# A nanobody on a SWIM-type domain

The binder, a nanobody, covers a patch of loops, strands and neighbouring helices on a SWIM-type domain-containing protein from a marine sediment metagenome. All structures and binding effects here are computed rather than observed.

Target sequence: MISDDIELNANHTHWMMASYKHYVIADHDAENRITDQEKGERVKWCKENLDLRYYRNNPSWCCSSQVNKSGHCPHWVFYFMKVEDAAAFKLRWK

Starting nanobody: QVQLVESGGGLVQAGGSLRLSCGASGTTYPINFMGWYRQASGKQRELVASIDYDGETKYADSVKGRFTISRDNAKNTVYLQMNSLKPEDTAVYYCKAGVPEDFELKEYWGQGTQVTVSS

Numbering runs sequentially along each chain, without an antibody scheme. Substitutions are always in the binder, and each candidate is built on and compared with the reference, the best design so far.

## CDR3 and the target's Lys47 and Pro59

Problem: Is Asp102Val predicted to give the target a stronger partner than the starting design?

Solution: No, a far weaker one. Asp102 in CDR3 forms a salt bridge with Lys47 on a target helix. Valine cannot pair with that charge, but the candidate has no reliably modelled pose, so the cause is uncertain.

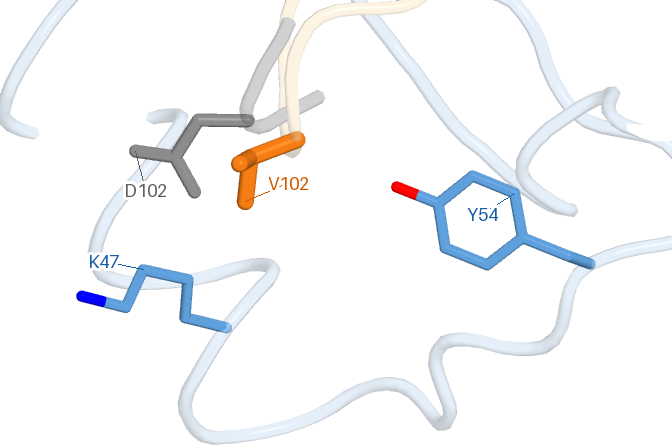
Asp102Val beside target Lys47 and Tyr54, with the old side chain gray, the new one orange and target residues blue. Dashes in these pictures mark polar contacts in a single prediction; the description keeps to bonds found in a majority of the models.

Problem: Should the candidate with Pro100Ile and Glu101Arg outperform the reference at binding?

Solution: Yes, it is predicted to, and it becomes the reference. Pro100 rests on target Pro59, whereas Ile100 also reaches Tyr20 and Cys62. Position 101 has no lasting contact either way. Hydrogen bonds appear from binder Asn32, Leu105 and Glu107, while Tyr53 loses one. Wider nonpolar contact may help, but neither substitution is tested alone.

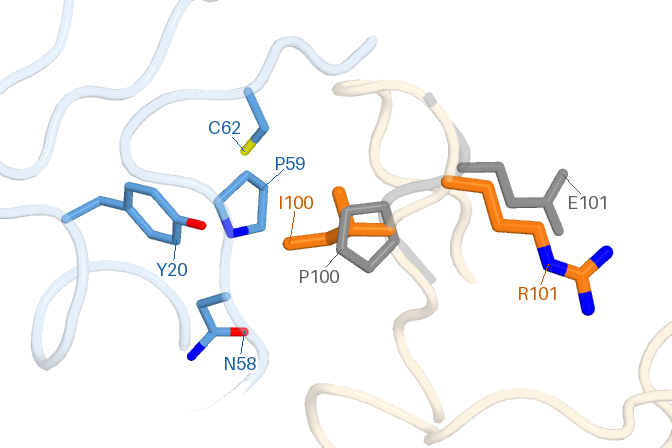
Pro100Ile and Glu101Arg with target Tyr20, Asn58, Pro59 and Cys62.

## Around the CDRs

Problem: Does Lys96Val weaken the modelled interaction?

Solution: No, it is essentially unaffected. Lys96, at the base of CDR3, lies against target Trp15. The shorter valine loses that contact, which apparently contributes little.

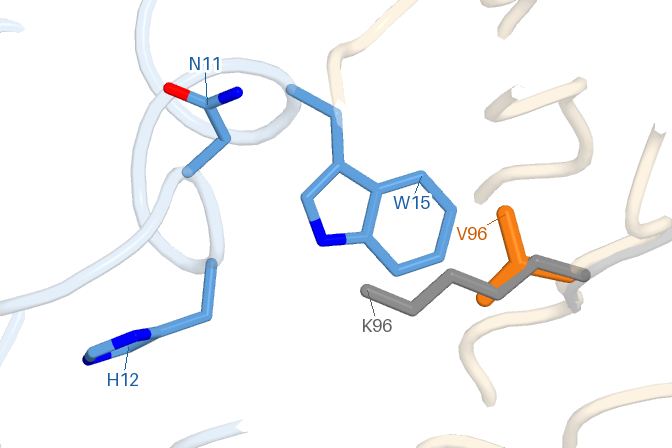
Lys96Val with target Asn11, His12 and Trp15.

Problem: Is the Tyr29Ser candidate expected to bind more tightly or more loosely than the reference?

Solution: Neither; predicted affinity about matches. Neither side chain at this CDR1 position keeps contact with the target, which probably makes the ring dispensable.

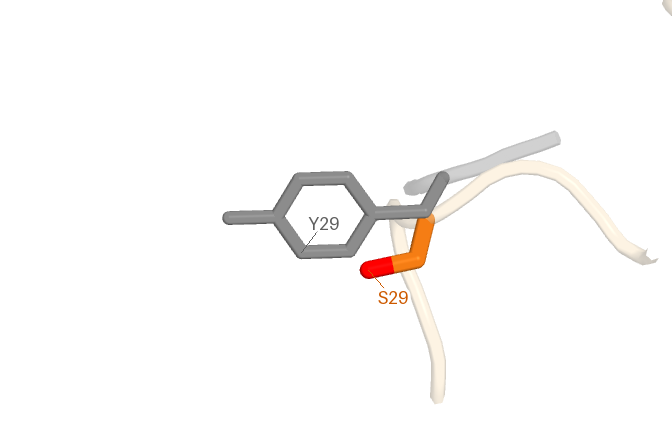
Tyr29Ser, with no target residue close enough to draw.

Problem: True or false: Phe103Leu lowers predicted binding.

Solution: False; it is roughly equal. In CDR3, leucine keeps phenylalanine's contacts with target Lys47, Leu52, Pro59 and Trp61, and its backbone hydrogen bond to Cys63. The binder's Asp102 salt bridge disappears without evident cost, so that bridge alone may not explain the Asp102Val result.

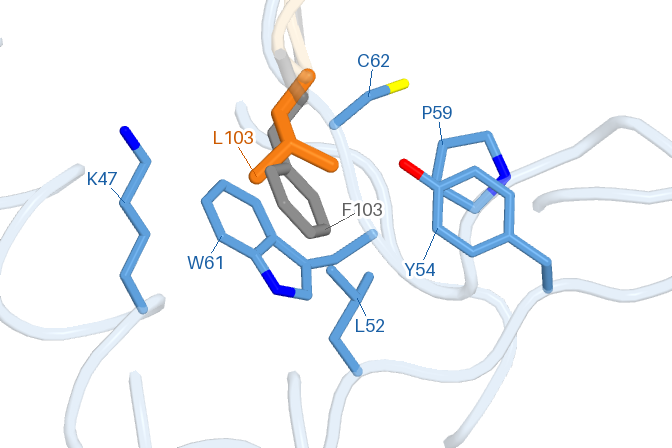
Phe103Leu with target Lys47, Leu52, Pro59 and Trp61.

Problem: Should we worry that Lys96Leu might harm binding?

Solution: No, predicted binding holds steady. Leucine trades target Trp15 for Met16, and neighbouring contacts reshuffle, with binder Leu105 leaving Met16. The gains and losses may cancel.

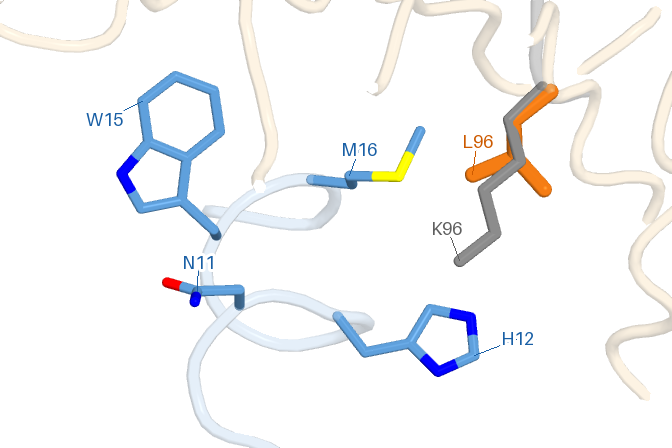
Lys96Leu with target His12, Trp15 and Met16.

Problem: Do Met34Phe and Ser50Thr together give the target a stronger predicted partner?

Solution: No, an equivalent one. Position 34 in CDR1 only grazes target Trp15 with either side chain, and in CDR2 threonine sits against that ring as serine does.

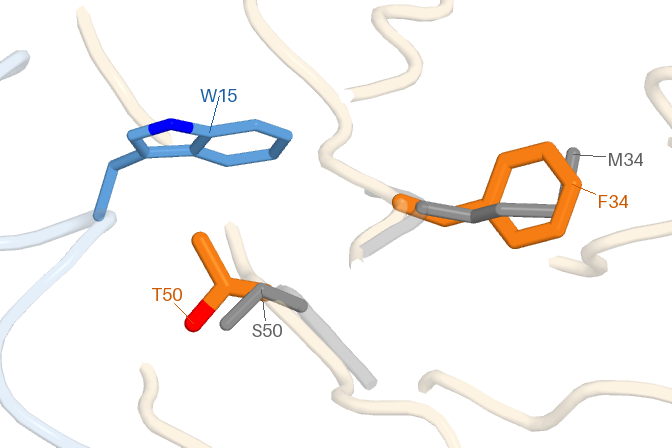
Ser50Thr and Met34Phe with target Trp15.

## CDR3 along the target's strands

Problem: Does the Glu104Gln candidate outperform the reference in predicted binding?

Solution: No, they perform alike. Glu104 forms a salt bridge with target Lys39 and lies against Cys63 and Trp76; neutral glutamine only brushes all three. Those contacts may be worth little, or a new hydrogen bond from binder Glu107 to target His12 may compensate.

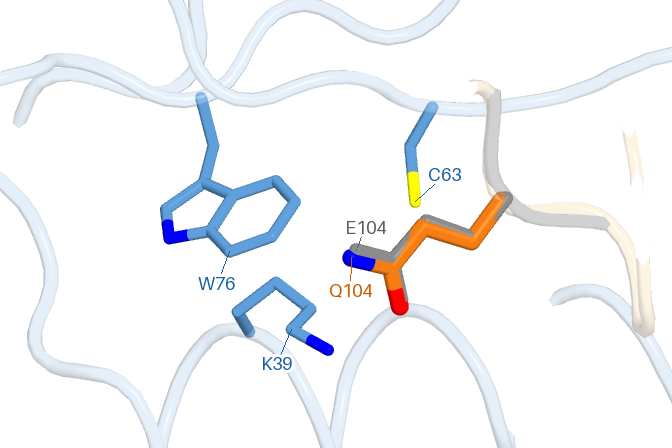
Glu104Gln with target Lys39, Cys63 and Trp76.

Problem: Do Ile100Leu and Asp102Val weaken the modelled interaction?

Solution: Yes, greatly. Leu100 keeps target Pro59 and Cys62 but exchanges Tyr20 for Asn58, while Val102 gives up the salt bridge and scarcely reaches Lys47. Asp102Val is the likelier cause, given its effect alone on the starting design, but leucine's share is unknown.

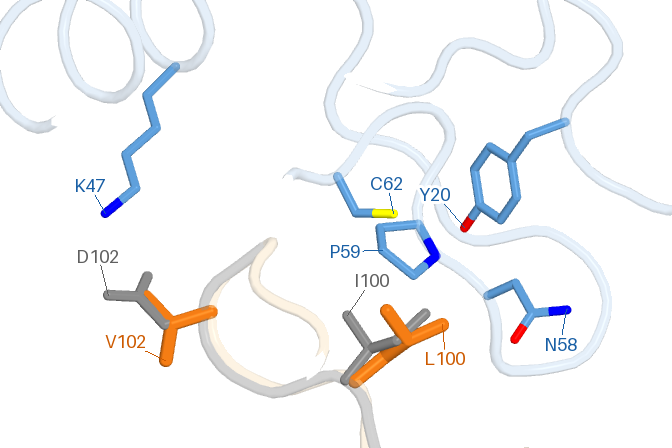
Ile100Leu and Asp102Val with target Tyr20, Lys47, Asn58, Pro59 and Cys62.

Problem: Is the Phe103Val candidate a tighter or a looser binder in the model?

Solution: Neither; it about matches the reference. Valine loses target Lys47 and Pro59 but retains Leu52, Trp61 and the backbone bond to Cys63. All three residues tried share these contacts, suggesting that a modest hydrophobic side chain suffices.

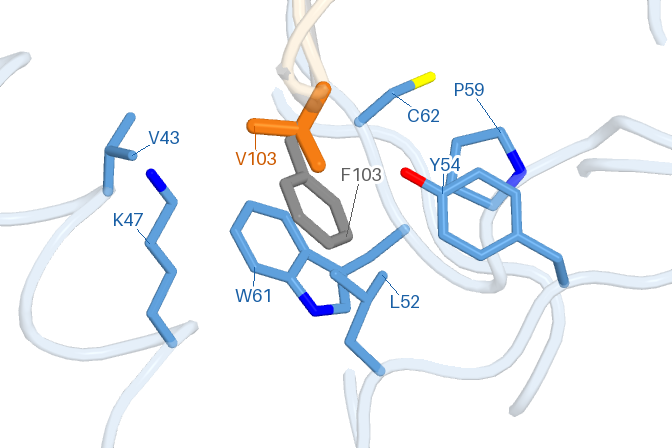
Phe103Val with target Lys47, Leu52, Pro59 and Trp61.

## The target's Trp15 loop and its neighbours

Problem: True or false: Phe33Val with Gly98Asn is predicted to bind less tightly than the reference.

Solution: True. Phe33 in CDR1 spans target Trp15, Met16, Ser19 and Tyr20, whereas valine reaches only Trp15. Asn98 in CDR3 adds contact with Trp15, but binder Lys96 and Glu107 lose interactions there. Reduced coverage is a plausible cause, though the substitutions cannot be separated.

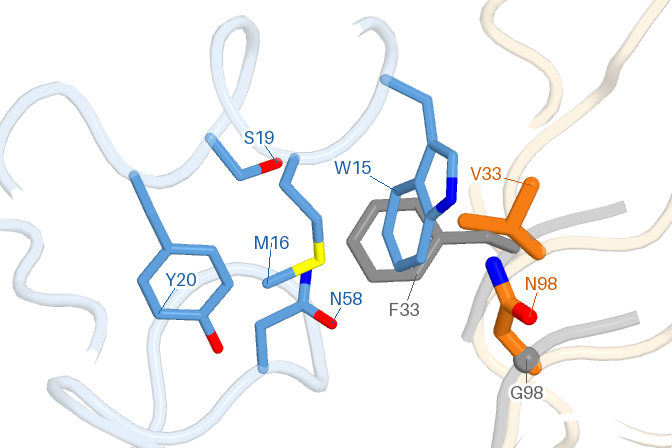
Phe33Val and Gly98Asn with target Trp15, Met16, Ser19 and Tyr20.

Problem: Is there reason to fear that Lys58Leu harms binding?

Solution: No, it is predicted to enhance it, and this candidate becomes the reference. Lys58 in CDR2 lies against target His14, whereas leucine settles on Trp15. An uncharged, hydrophobic side chain probably suits the broad indole ring.

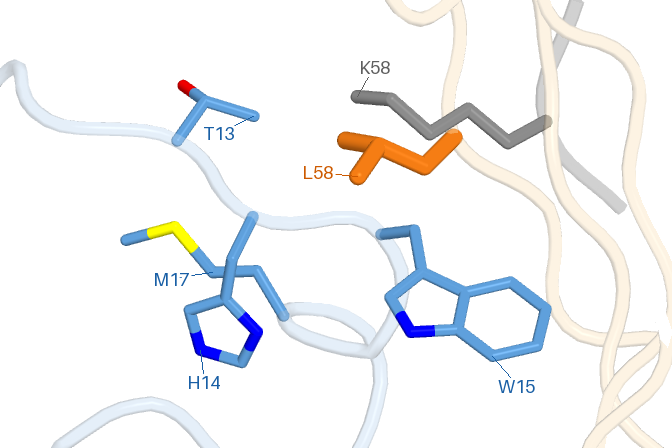
Lys58Leu with target His14, Trp15 and Met17.

Problem: Is Leu105Pro expected to give the target a stronger partner?

Solution: No, a much weaker one. Leu105 in CDR3 contacts target Met16 and Ser64, and its backbone hydrogen-bonds to Cys63 and Ser64. Proline keeps the nonpolar contacts and adds Trp15, but both bonds vanish and the binder shifts. Lacking an amide hydrogen, proline probably cannot pair with this strand.

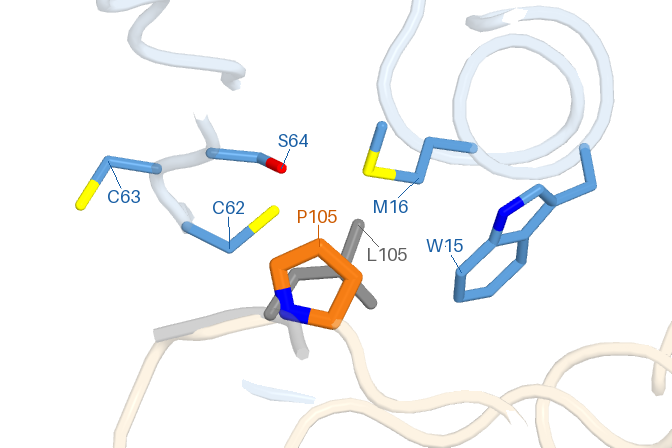
Leu105Pro with target Trp15, Met16, Cys63 and Ser64.

Problem: Does the candidate with Phe33Leu and Glu107Phe outperform the reference in predicted binding?

Solution: No, it underperforms by far. Leu33 keeps only target Trp15. In CDR3, Phe107 touches His12 and Trp15 but cannot make glutamate's hydrogen bonds to Trp15 and Gln66. Binder framework residues Tyr37 and Leu47 also leave Trp15. Either substitution could be responsible.

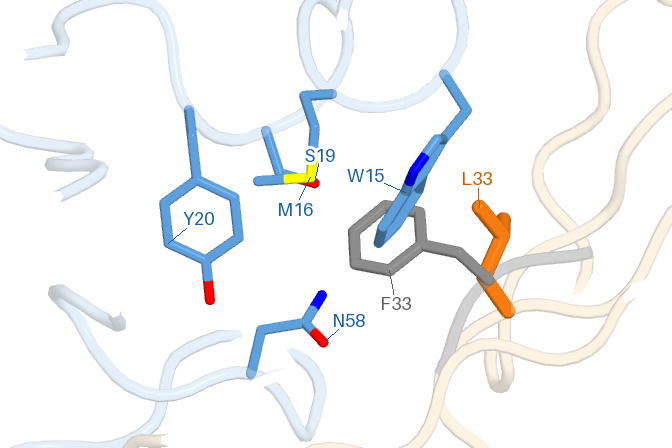
Phe33Leu with target Trp15, Met16, Ser19, Tyr20 and Asn58.

Problem: Does Ile100Tyr weaken the modelled interaction?

Solution: Yes, severely. Tyrosine keeps target Pro59 and Cys62 and adds hydrogen bonds to Tyr20 and Asn58. However, binder Phe33 loses target Tyr20, and Tyr37 and Leu47 lose Trp15. The bulky ring may disturb more than its new bonds repay.

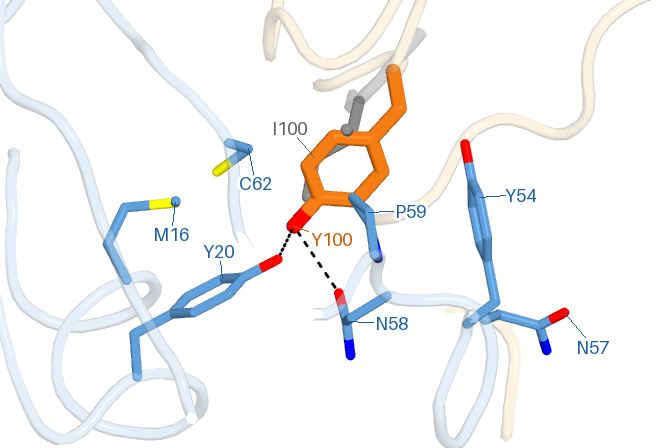
Ile100Tyr with target Tyr20, Asn58, Pro59 and Cys62.

Problem: With Phe33Tyr and Leu105Asn, is predicted binding tighter or looser?

Solution: Looser. Asn105 retains target Met16, Ser64 and the backbone bond to Cys63, but Tyr33 touches only Trp15, which binder Tyr37, Leu47 and Ser50 lose. Added polarity at either position may fit poorly among these largely nonpolar neighbours.

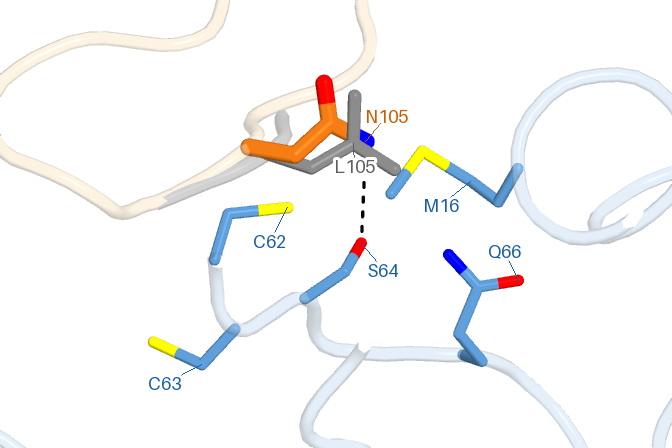
Leu105Asn with target Met16, Cys63 and Ser64.

Problem: True or false: Ala97Trp lowers predicted binding.

Solution: True, and sharply. Both residues at this CDR3 position only graze target Trp15, so contacts do not explain the drop. Tryptophan may crowd the binder's own loop.

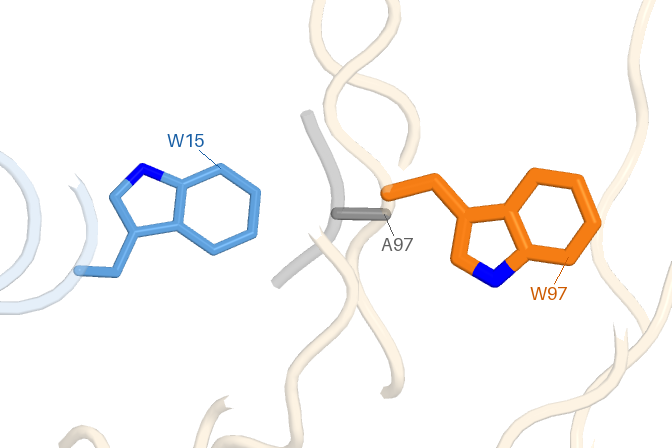
Ala97Trp with target Trp15.

Problem: Should we worry about Leu58His?

Solution: Yes, binding is predicted to worsen. Histidine leaves target Trp15 for His14, the residue lysine contacts, and binder Asp54 loses a hydrogen bond to target Asn57. This supports the inference that position 58 does best with hydrophobic contact on Trp15.

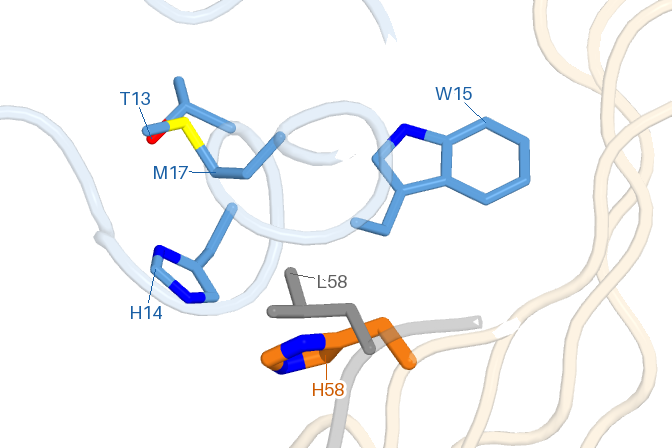
Leu58His with target His14, Trp15 and Met17.

Problem: Do Tyr53Leu and Glu107Ile give the target a stronger predicted partner?

Solution: No, a far weaker one. Tyr53 in CDR2 rests on target Asn57, which leucine only brushes, and binder Asn32 and Asp54 lose their hydrogen bonds to it. Ile107 forfeits the bonds to Trp15 and Gln66. Two regions loosen together, so neither substitution can be singled out.

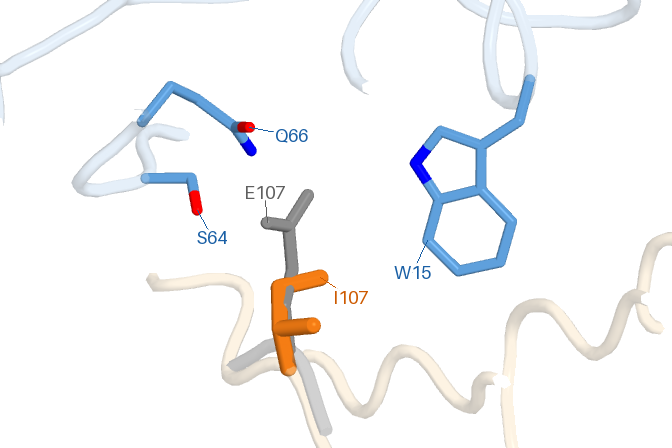
Glu107Ile with target Trp15, Ser64 and Gln66.

## The whole interface

The best design carries Lys58Leu, Pro100Ile and Glu101Arg. It is predicted to bind far better than the starting nanobody, with a confidently modelled interface.

Final sequence: QVQLVESGGGLVQAGGSLRLSCGASGTTYPINFMGWYRQASGKQRELVASIDYDGETLYADSVKGRFTISRDNAKNTVYLQMNSLKPEDTAVYYCKAGVIRDFELKEYWGQGTQVTVSS

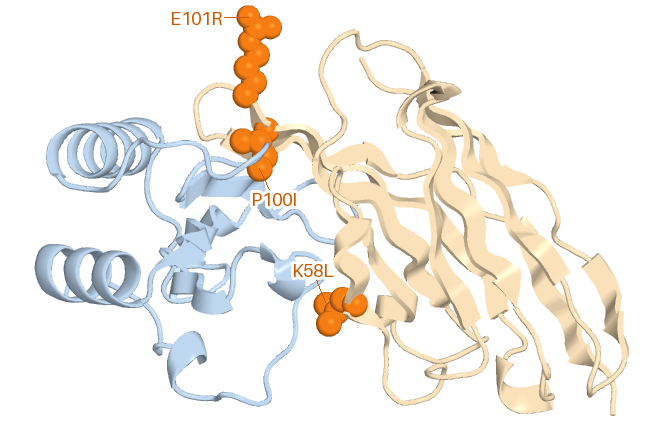
The final complex, with the target pale blue, the binder pale orange and side chains that differ from the start as orange spheres.

## What this target wants

The predictions favor surrounding target Trp15 with the binder's Phe33, Tyr37, Leu47 and Leu58, and placing isoleucine at 100 against target Tyr20, Pro59 and Cys62. They also favor aspartate at 102 near target Lys47, and backbones at 103 and 105 that can hydrogen-bond to target Cys63. Phe33, Tyr53 and Glu107 appear worth keeping, although each is replaced only alongside another substitution.

Position 103 accepts smaller hydrophobic residues, and 29, 96 and 104 tolerate the changes tried. The predictions argue against valine at 102, proline at 105, bulky rings at 97 or 100, and lysine or histidine at 58.